# Fitting a minibinder to an ASCH domain

How can a small helical protein satisfy a surface where aromatic rings sit among both positive and negative charges? This site on an ASCH domain-containing protein from Bacillota poses that problem: a binder must cover nonpolar patches without stranding the polar groups beside them. Every structure and every verdict on binding here comes from computation rather than measurement.

Target sequence: MEDTMKALSVRGDYIMDMIAGKKKIEYRSWKTNYRGPLLMCSTAKKVAGAAPGYALCVVNLVGIEYFDWDGLYHWRIELADVIKPIPVKGQLKLFNVDDNRIHPISMQEFKSEVAPLLYLPRKRKN

Starting 70-residue binder: SRRKRRAVRFAAELLAEFHREYGRPERTARAVRRRVRERLGPDLTEDEVELLLQDAQYEIAEEQAARRRR

Structure prediction before any mutation:
């Protein structure tokens, strides 16, 4: 029996922030009872410094809380692993990706593997 | 781009307005998607509307976080 991992499509620059430790909360208008590993899949949007169309890391979804001040569910996530980037076509809400495609790697290897996939459209402003 | 920022700002203002009116995040999001499609729909796919909504949600969350730090 082949296992799958729950996956979520997120804009690629936000995924890079998760990998850098800068983003620990994902914001959604909906919630789920699911907790555990969550594959972060970059949307196809061409954003500077992102790797559009690739799954890049696994986070652990550890909690969801609603706050009235912004009207959003706050999905608390913790980086679990970076992975060898794999192409994934994203879907709305949660979807499944086969576990056998997901291969954790070191951060050093990740940086080497992701570099050719990064969208770098223009020169630095200012 | 300025057009993208204006679209994101438009959606963010709708999120805040409809949050005050409905108080339910899924209903609020559904109403914002409908209004965005009405105004911008001929040029946007459903995926583009969802990304715009996500950008607007991040903007609102950042605004509220900044207010709470003060």
């Amino acid at each position: 029996m082949e296992d799958t991992m729950k996956a979520l499509s997120v804009r690629g620059d936000y995924i890079m922030d998760m990998i850098a430790g800068k983003k620990k909360i994902e914001y959604r208008s909906w919630k789920t009872n699911y907790r555990g590993p969550l594959l972060m899949c970059s949307t196809a949007k061409k954003v500077a410094g992102a790797a559009p169309g690739y799954a890049l890391c696994v986070v652990n979804l550890v909690g969801i809380e609603y706050f009235d001040w912004d009207g959003l569910y706050h999905w608390r996530i913790e980086l679990a692993d970076v992975i060898k980037p794999i192409p994934v076509k994203g879907q709305l809400k949660l979807f499944n990706v086969d576990d056998n495609r997901i291969h954790p790697i070191s951060m050093q290897e990740f940086k080497s593997e992701v570099a050719p996939l990064l969208y770098l459209p223009r020169k630095r402003k200012n | 781009s300025r057009r993208k920022r204006r679209a994101v700002r438009f959606a963010a203002e709708l999120l805040a307005e409809f949050h005050r009116e409905y108080g339910r995040p899924e209903r609020t999001a559904r109403a914002v998607r409908r209004r965005v499609r009405e105004r911008l729909g001929p040029d946007l796919t459903e995926d583009e509307v969802e990304l715009l909504l996500q950008d607007a949600q991040y903007e609102i969350a950042e605004e509220q976080a900044a207010r709470r730090r003060r």

All replacements are in the binder. Each variant is built on the best design so far, called the reference, and compared with it.

## Helix 3 and the target's aromatic and basic residues

Binder Lys4, on helix 1, lies near target Lys45. On helix 3, Tyr58 contacts target Tyr14 and Tyr27 and hydrogen-bonds to Glu26, while binder Ile60 meets target Asp70. Does K4Y+Y58Q+I60V at least equal the start?

Yes, it is predicted to surpass it, and becomes the reference. Gln58 keeps both target tyrosines and hydrogen-bonds to target Lys23, while Tyr4 and Val60 only graze the surface. Binder Gln57 gains contact with target Arg28, and binder Asp55 loses its salt bridge to target Lys45. Relieving repulsion between the lysines may help, but this variant cannot apportion credit.

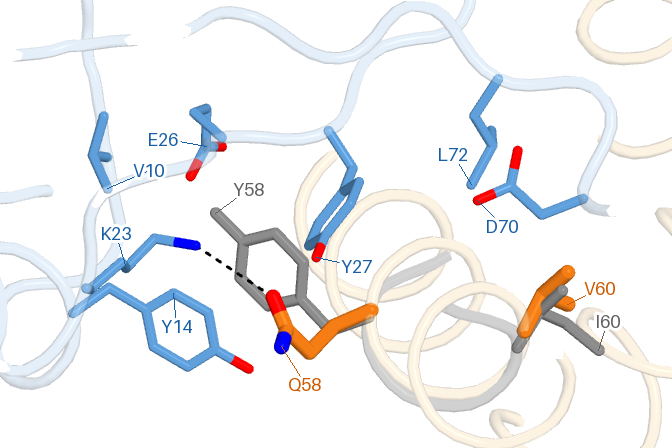
Y58Q+I60V near target Tyr14, Lys23, Tyr27 and Asp70, with old side chains gray, new ones orange and target residues blue. Only one of the repeated predictions is pictured each time, with dashes for its possible hydrogen bonds; the text goes by what most predictions agree on, which may be fewer bonds.

Binder Gln64 rests against target Trp69 and Asp70. Is the design improved by Q64M?

It appears so in the model, and Met64 is kept. It has the same neighbors, and its flexible, nonpolar chain probably suits the tryptophan ring better than an amide.

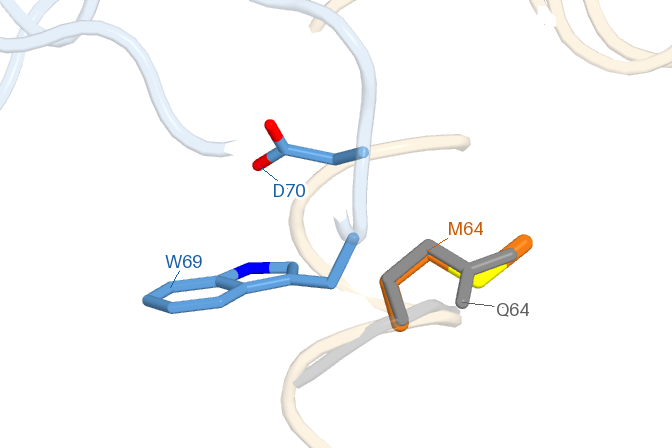
Q64M beside target Trp69 and Asp70.

Binder Gln54 lies against target Arg28. Is Q54E likely to hurt the interaction?

Yes, predicted binding drops sharply, so Gln54 stays. The drop comes even though Glu54 forms a salt bridge with that arginine. Stripping water from a carboxylate may cost more than the pairing repays.

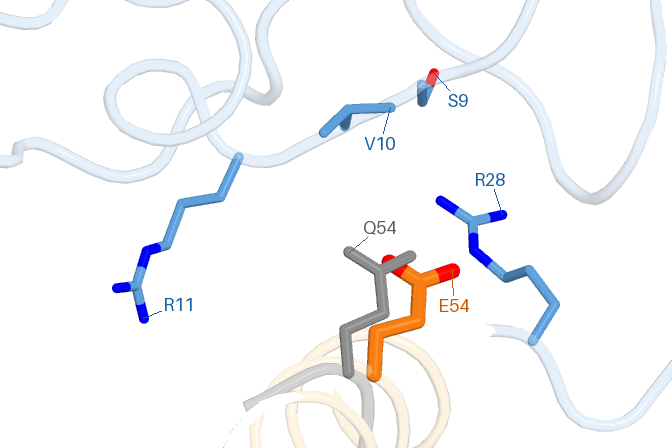
Q54E near target Ser9, Arg11 and Arg28.

Binder Glu46, Gln54 and Arg68 touch target Leu92, Arg28 and Trp69, respectively. Does E46R+Q54F+R68K hold the target more tightly?

Seemingly not: its predicted grip loosens greatly, and it is set aside. The model finds no reliable placement, so contacts cannot identify the cause.

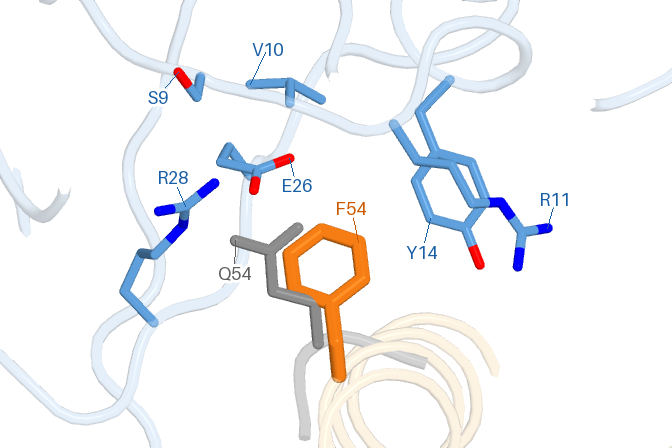
Q54F near target Arg11, Tyr14 and Arg28.

## Helix 1 and the target's acidic loop

Binder His19 hydrogen-bonds to the backbone of target Asp68 and touches Gly71. Binder Arg68 meets target Trp69, while binder Glu13 has no steady partner. How does E13I+H19S+R68E compare with the reference?

Its predicted affinity falls far short, and it is dropped. Its position on the target is too uncertain to explain why.

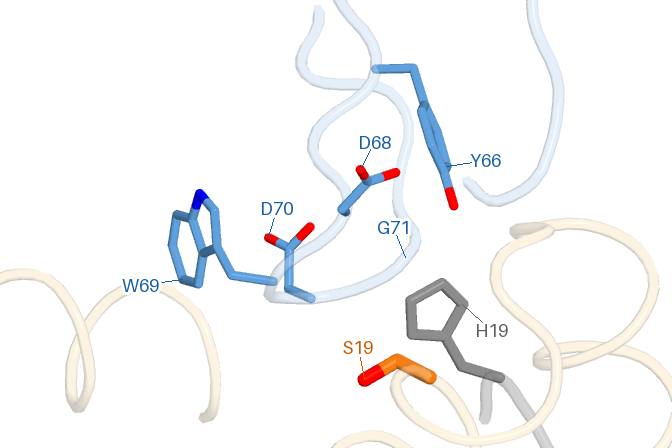
H19S near target Tyr66, Asp68 and Gly71.

With binder His19 bonded to the backbone of target Asp68, is H19R at least as good as the reference?

No, it is predicted to fall short, and His19 stays. Arg19 bonds to the backbone of target Trp69 instead, and binder Glu26 gains a hydrogen bond to target Tyr73. Arginine may be too long to reproduce histidine's fit.

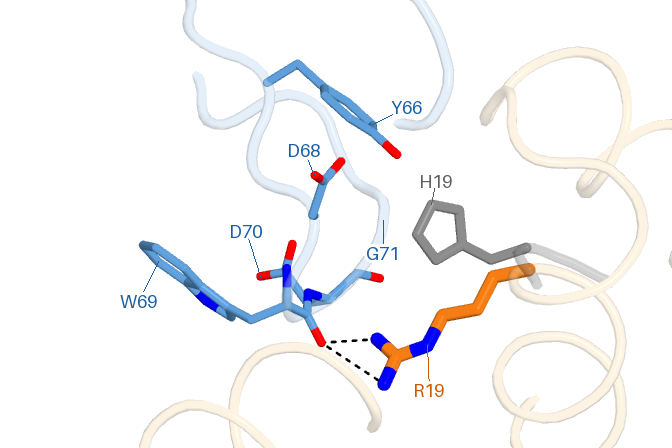
H19R beside target Asp68, Trp69 and Gly71.

Binder Ala16 makes no lasting contact with the target. Does A16M improve the design?

The prediction says so, and Met16 is carried forward. It has no steady target partner either, so contacts do not explain the gain.

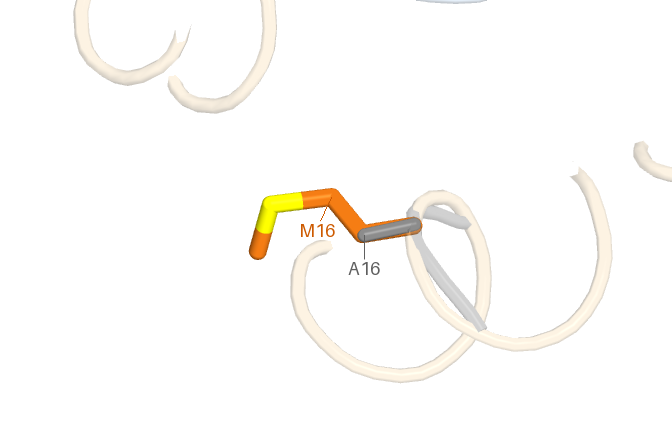
A16M, with no target residue close enough to be drawn.

## Where the target's strands meet its acidic loop

Binder Gln57 touches target Arg28 and Leu72 and hydrogen-bonds to Ser29. Binder Ala61 meets target Tyr27, and binder Met64 lies against target Trp69 and Asp70. Would Q57F+A61V+M64N harm the interaction?

Yes, the predicted harm is severe, and the reference stands. Phe57 adds contact with target Tyr27 but lacks the hydrogen bond, Val61 still meets that tyrosine, and Asn64 bonds to the backbone of target Trp69. Binder His19 loses a hydrogen bond to the side chain of target Asp68. Crowding is plausible, though no single replacement can be blamed.

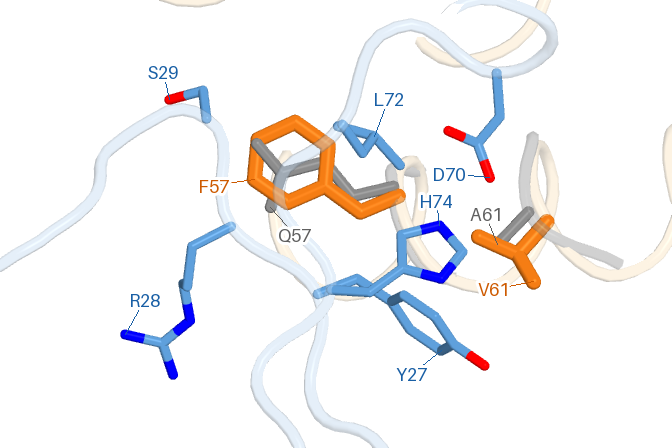
Q57F+A61V near target Tyr27, Arg28, Ser29 and Leu72.

Binder Ala61 offers target Tyr27 only a methyl group. Does A61F tighten the hold?

Seemingly not: the modelled grip is far looser, so Ala61 remains. Phe61 also reaches target Trp69 and His74, and binder Ala65 meets that tryptophan, but binder His19 again loses its bond to the target Asp68 side chain. The bulky ring may shift the binder against the loop.

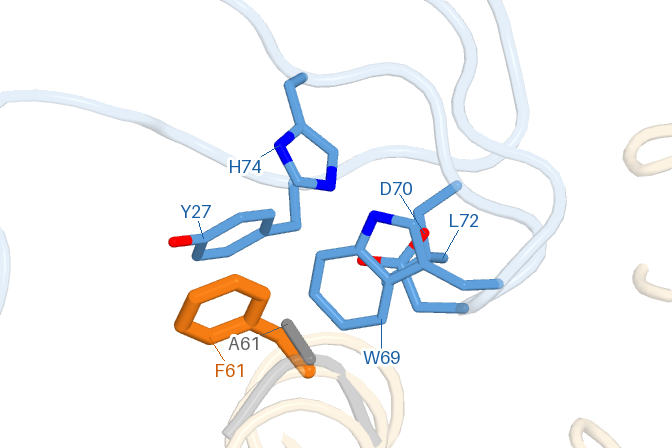
A61F among target Tyr27, Trp69 and His74.

In the reference, binder His19 bonds to both backbone and side chain of target Asp68. How does H19F compare in affinity?

It is predicted to fall far below the reference and is discarded. Phe19 lies against target Tyr66, Asp68 and Gly71 but can form neither hydrogen bond, suggesting that histidine's ring nitrogens matter.

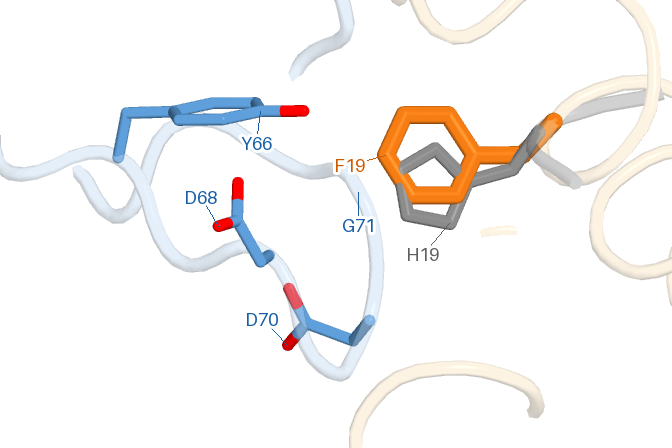
H19F near target Tyr66, Asp68 and Gly71.

Binder Gln57 contacts target Arg28 and Leu72 while bonding to Ser29. Can Q57D match the reference?

No, computed binding is much weaker, and Gln57 stays. Asp57 bonds to both backbone and side chain of target Ser29, and binder Gln58 gains a bond to target Glu26, but binder His19 loses one to target Asp68. A shorter, charged side chain may be costly to bury and may disturb the neighboring fit.

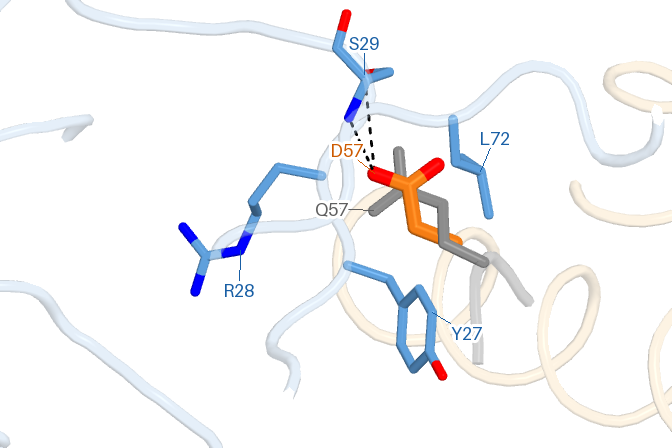
Q57D beside target Arg28, Ser29 and Leu72.

## Along helix 3, from target Leu92 to Trp69

Binder Asp47 just brushes target Leu92. Is D47E an improvement?

It is predicted to be, and Glu47 joins the reference. Its own contact remains marginal, but binder Gln54 gains a hydrogen bond to target Arg28, and binder His19 settles against target Asp68. The benefit may be indirect.

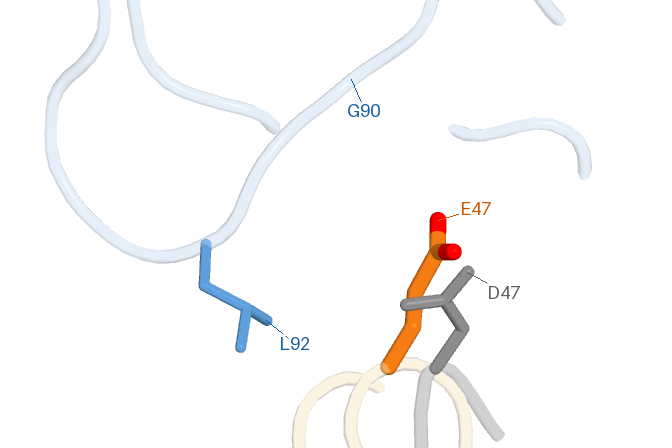
D47E near target Gly90 and Leu92.

Binder Glu50 leans on target Leu92. Is E50I likely to weaken binding?

Yes, greatly, according to the prediction, so Glu50 is retained. Ile50 still meets the leucine, but binder Gln54 and Gln57 lose their hydrogen bonds to target Arg28 and Ser29, respectively. The branched side chain may alter how the helix sits.

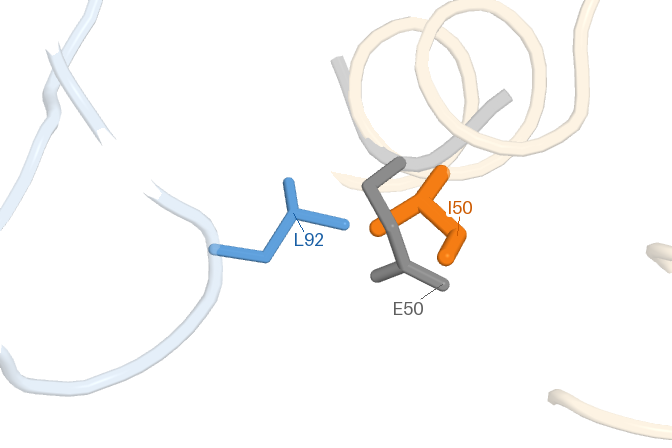
E50I beside target Leu92.

Binder Arg68 rests on target Trp69. Does R68E grip more firmly?

Seemingly not: the computed grip loosens, and Arg68 stays. Glu68 hardly reaches the ring. An aromatic face generally favors a cation, and the acidic loop may also repel glutamate.

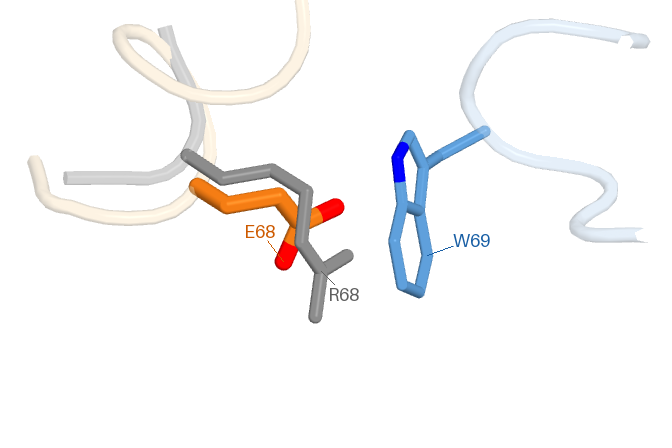
R68E beside target Trp69.

Binder Asp55 forms a salt bridge with target Arg11. How does D55T measure up?

It outperforms the reference in predicted affinity and takes its place. Thr55 hydrogen-bonds to the same arginine. Binder Leu51 leaves target Thr43 for Arg11 and Lys45, binder Tyr4 loses contact with that lysine, and binder Gln54 trades its bond to target Arg28 for one to the backbone of target Ser9. This resettling may outweigh the lost salt bridge.

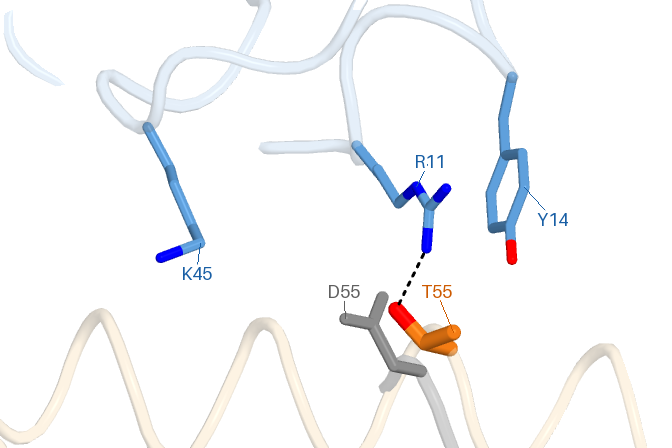
D55T near target Arg11, Tyr14 and Lys45.

Binder Gln58 touches target Tyr14 and Tyr27 and bonds to Lys23. Does Q58Y, which restores the starting residue, do at least as well?

No, its predicted binding falls short, and Gln58 remains. Tyr58 keeps both aromatic neighbors but loses the hydrogen bond, which probably accounts for glutamine's advantage.

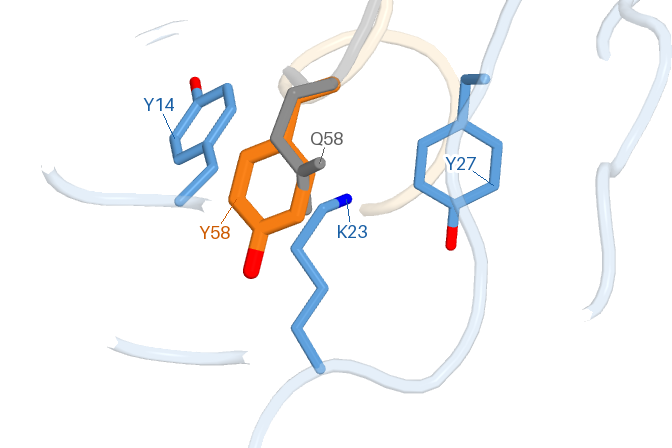
Q58Y among target Tyr14, Lys23 and Tyr27.

Binder Gln54 now bonds to the backbone of target Ser9 and Arg11, binder Gln57 bonds to target Ser29, and binder Arg68 contacts target Trp69. Does Q54K+Q57F+R68M improve the binder?

It appears not: predicted binding worsens greatly, and the variant is dropped. No dependable arrangement emerges, so the loss of the glutamines' hydrogen bonds is only a possible cause.

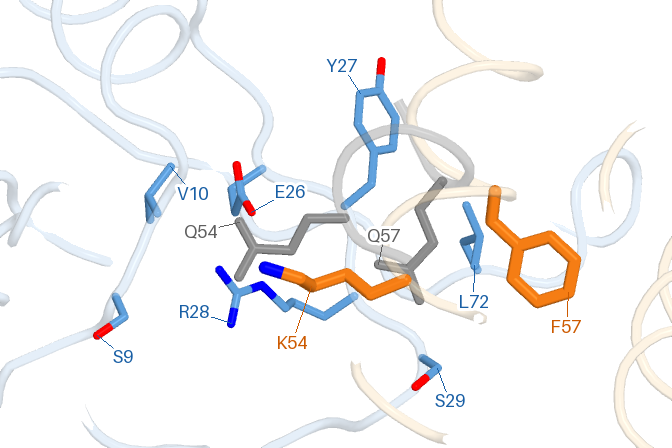
Q54K+Q57F near target Ser9, Arg28, Ser29 and Leu72.

Binder Glu46 now only skims target Leu92. Would E46K hurt the interaction?

No, predicted binding stays about the same, and the reference keeps Glu46. Lys46 makes fuller contact with the leucine without evident benefit, suggesting that this position tolerates either charge.

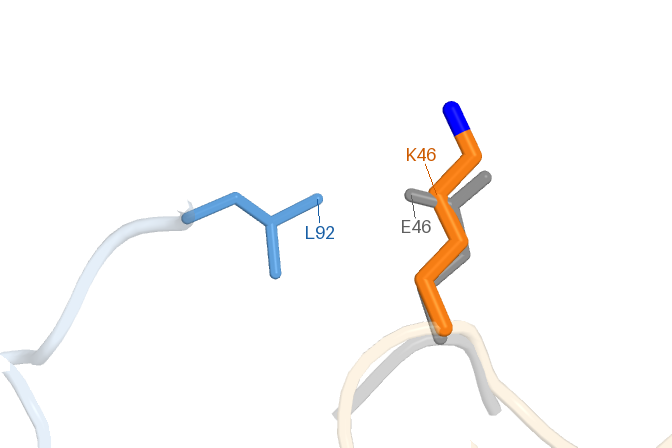
E46K beside target Leu92.

## The whole interface

The best design carries K4Y+A16M+D47E+D55T+Y58Q+I60V+Q64M. It is predicted to bind far better than the start, with a confidently modelled interface.

Final sequence: SRRYRRAVRFAAELLMEFHREYGRPERTARAVRRRVRERLGPDLTEEEVELLLQTAQQEVAEEMAARRRR

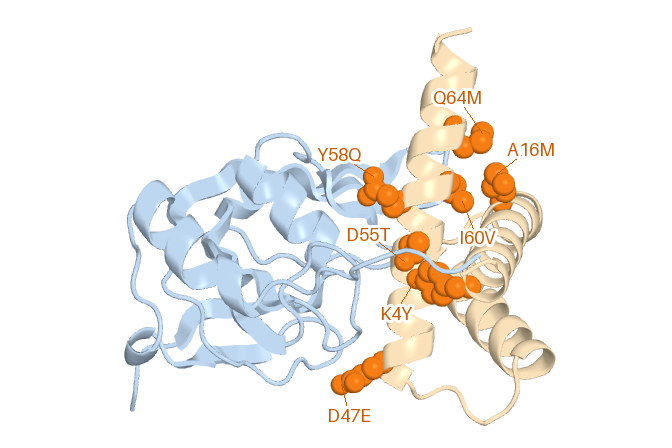
The final complex, with the target pale blue, the binder pale orange and side chains that differ from the start as orange spheres.

What does this target want from a binder? The predictions favor neutral hydrogen-bonding side chains in the middle of helix 3: Gln54 for the target backbone at Ser9 and Arg11, Thr55 for target Arg11, Gln57 for target Ser29, and Gln58 for target Lys23. At the acidic loop, they favor binder His19 bonded to target Asp68, with nonpolar Met64 and positive Arg68 against target Trp69.

They also prefer a small Ala61 against target Tyr27 and Glu50 beside target Leu92. Binder Pro25 and Leu51 supply further packing but are never varied, while Met16 and Glu47 help with little or no direct contact.

The changes to avoid in the binder are negative charge at 54, 57 or 68, large rings at 58 or 61, isoleucine at 50, and the loss of His19. In these models, added contact does not make up for disturbing the hydrogen bonds that this histidine makes with the loop.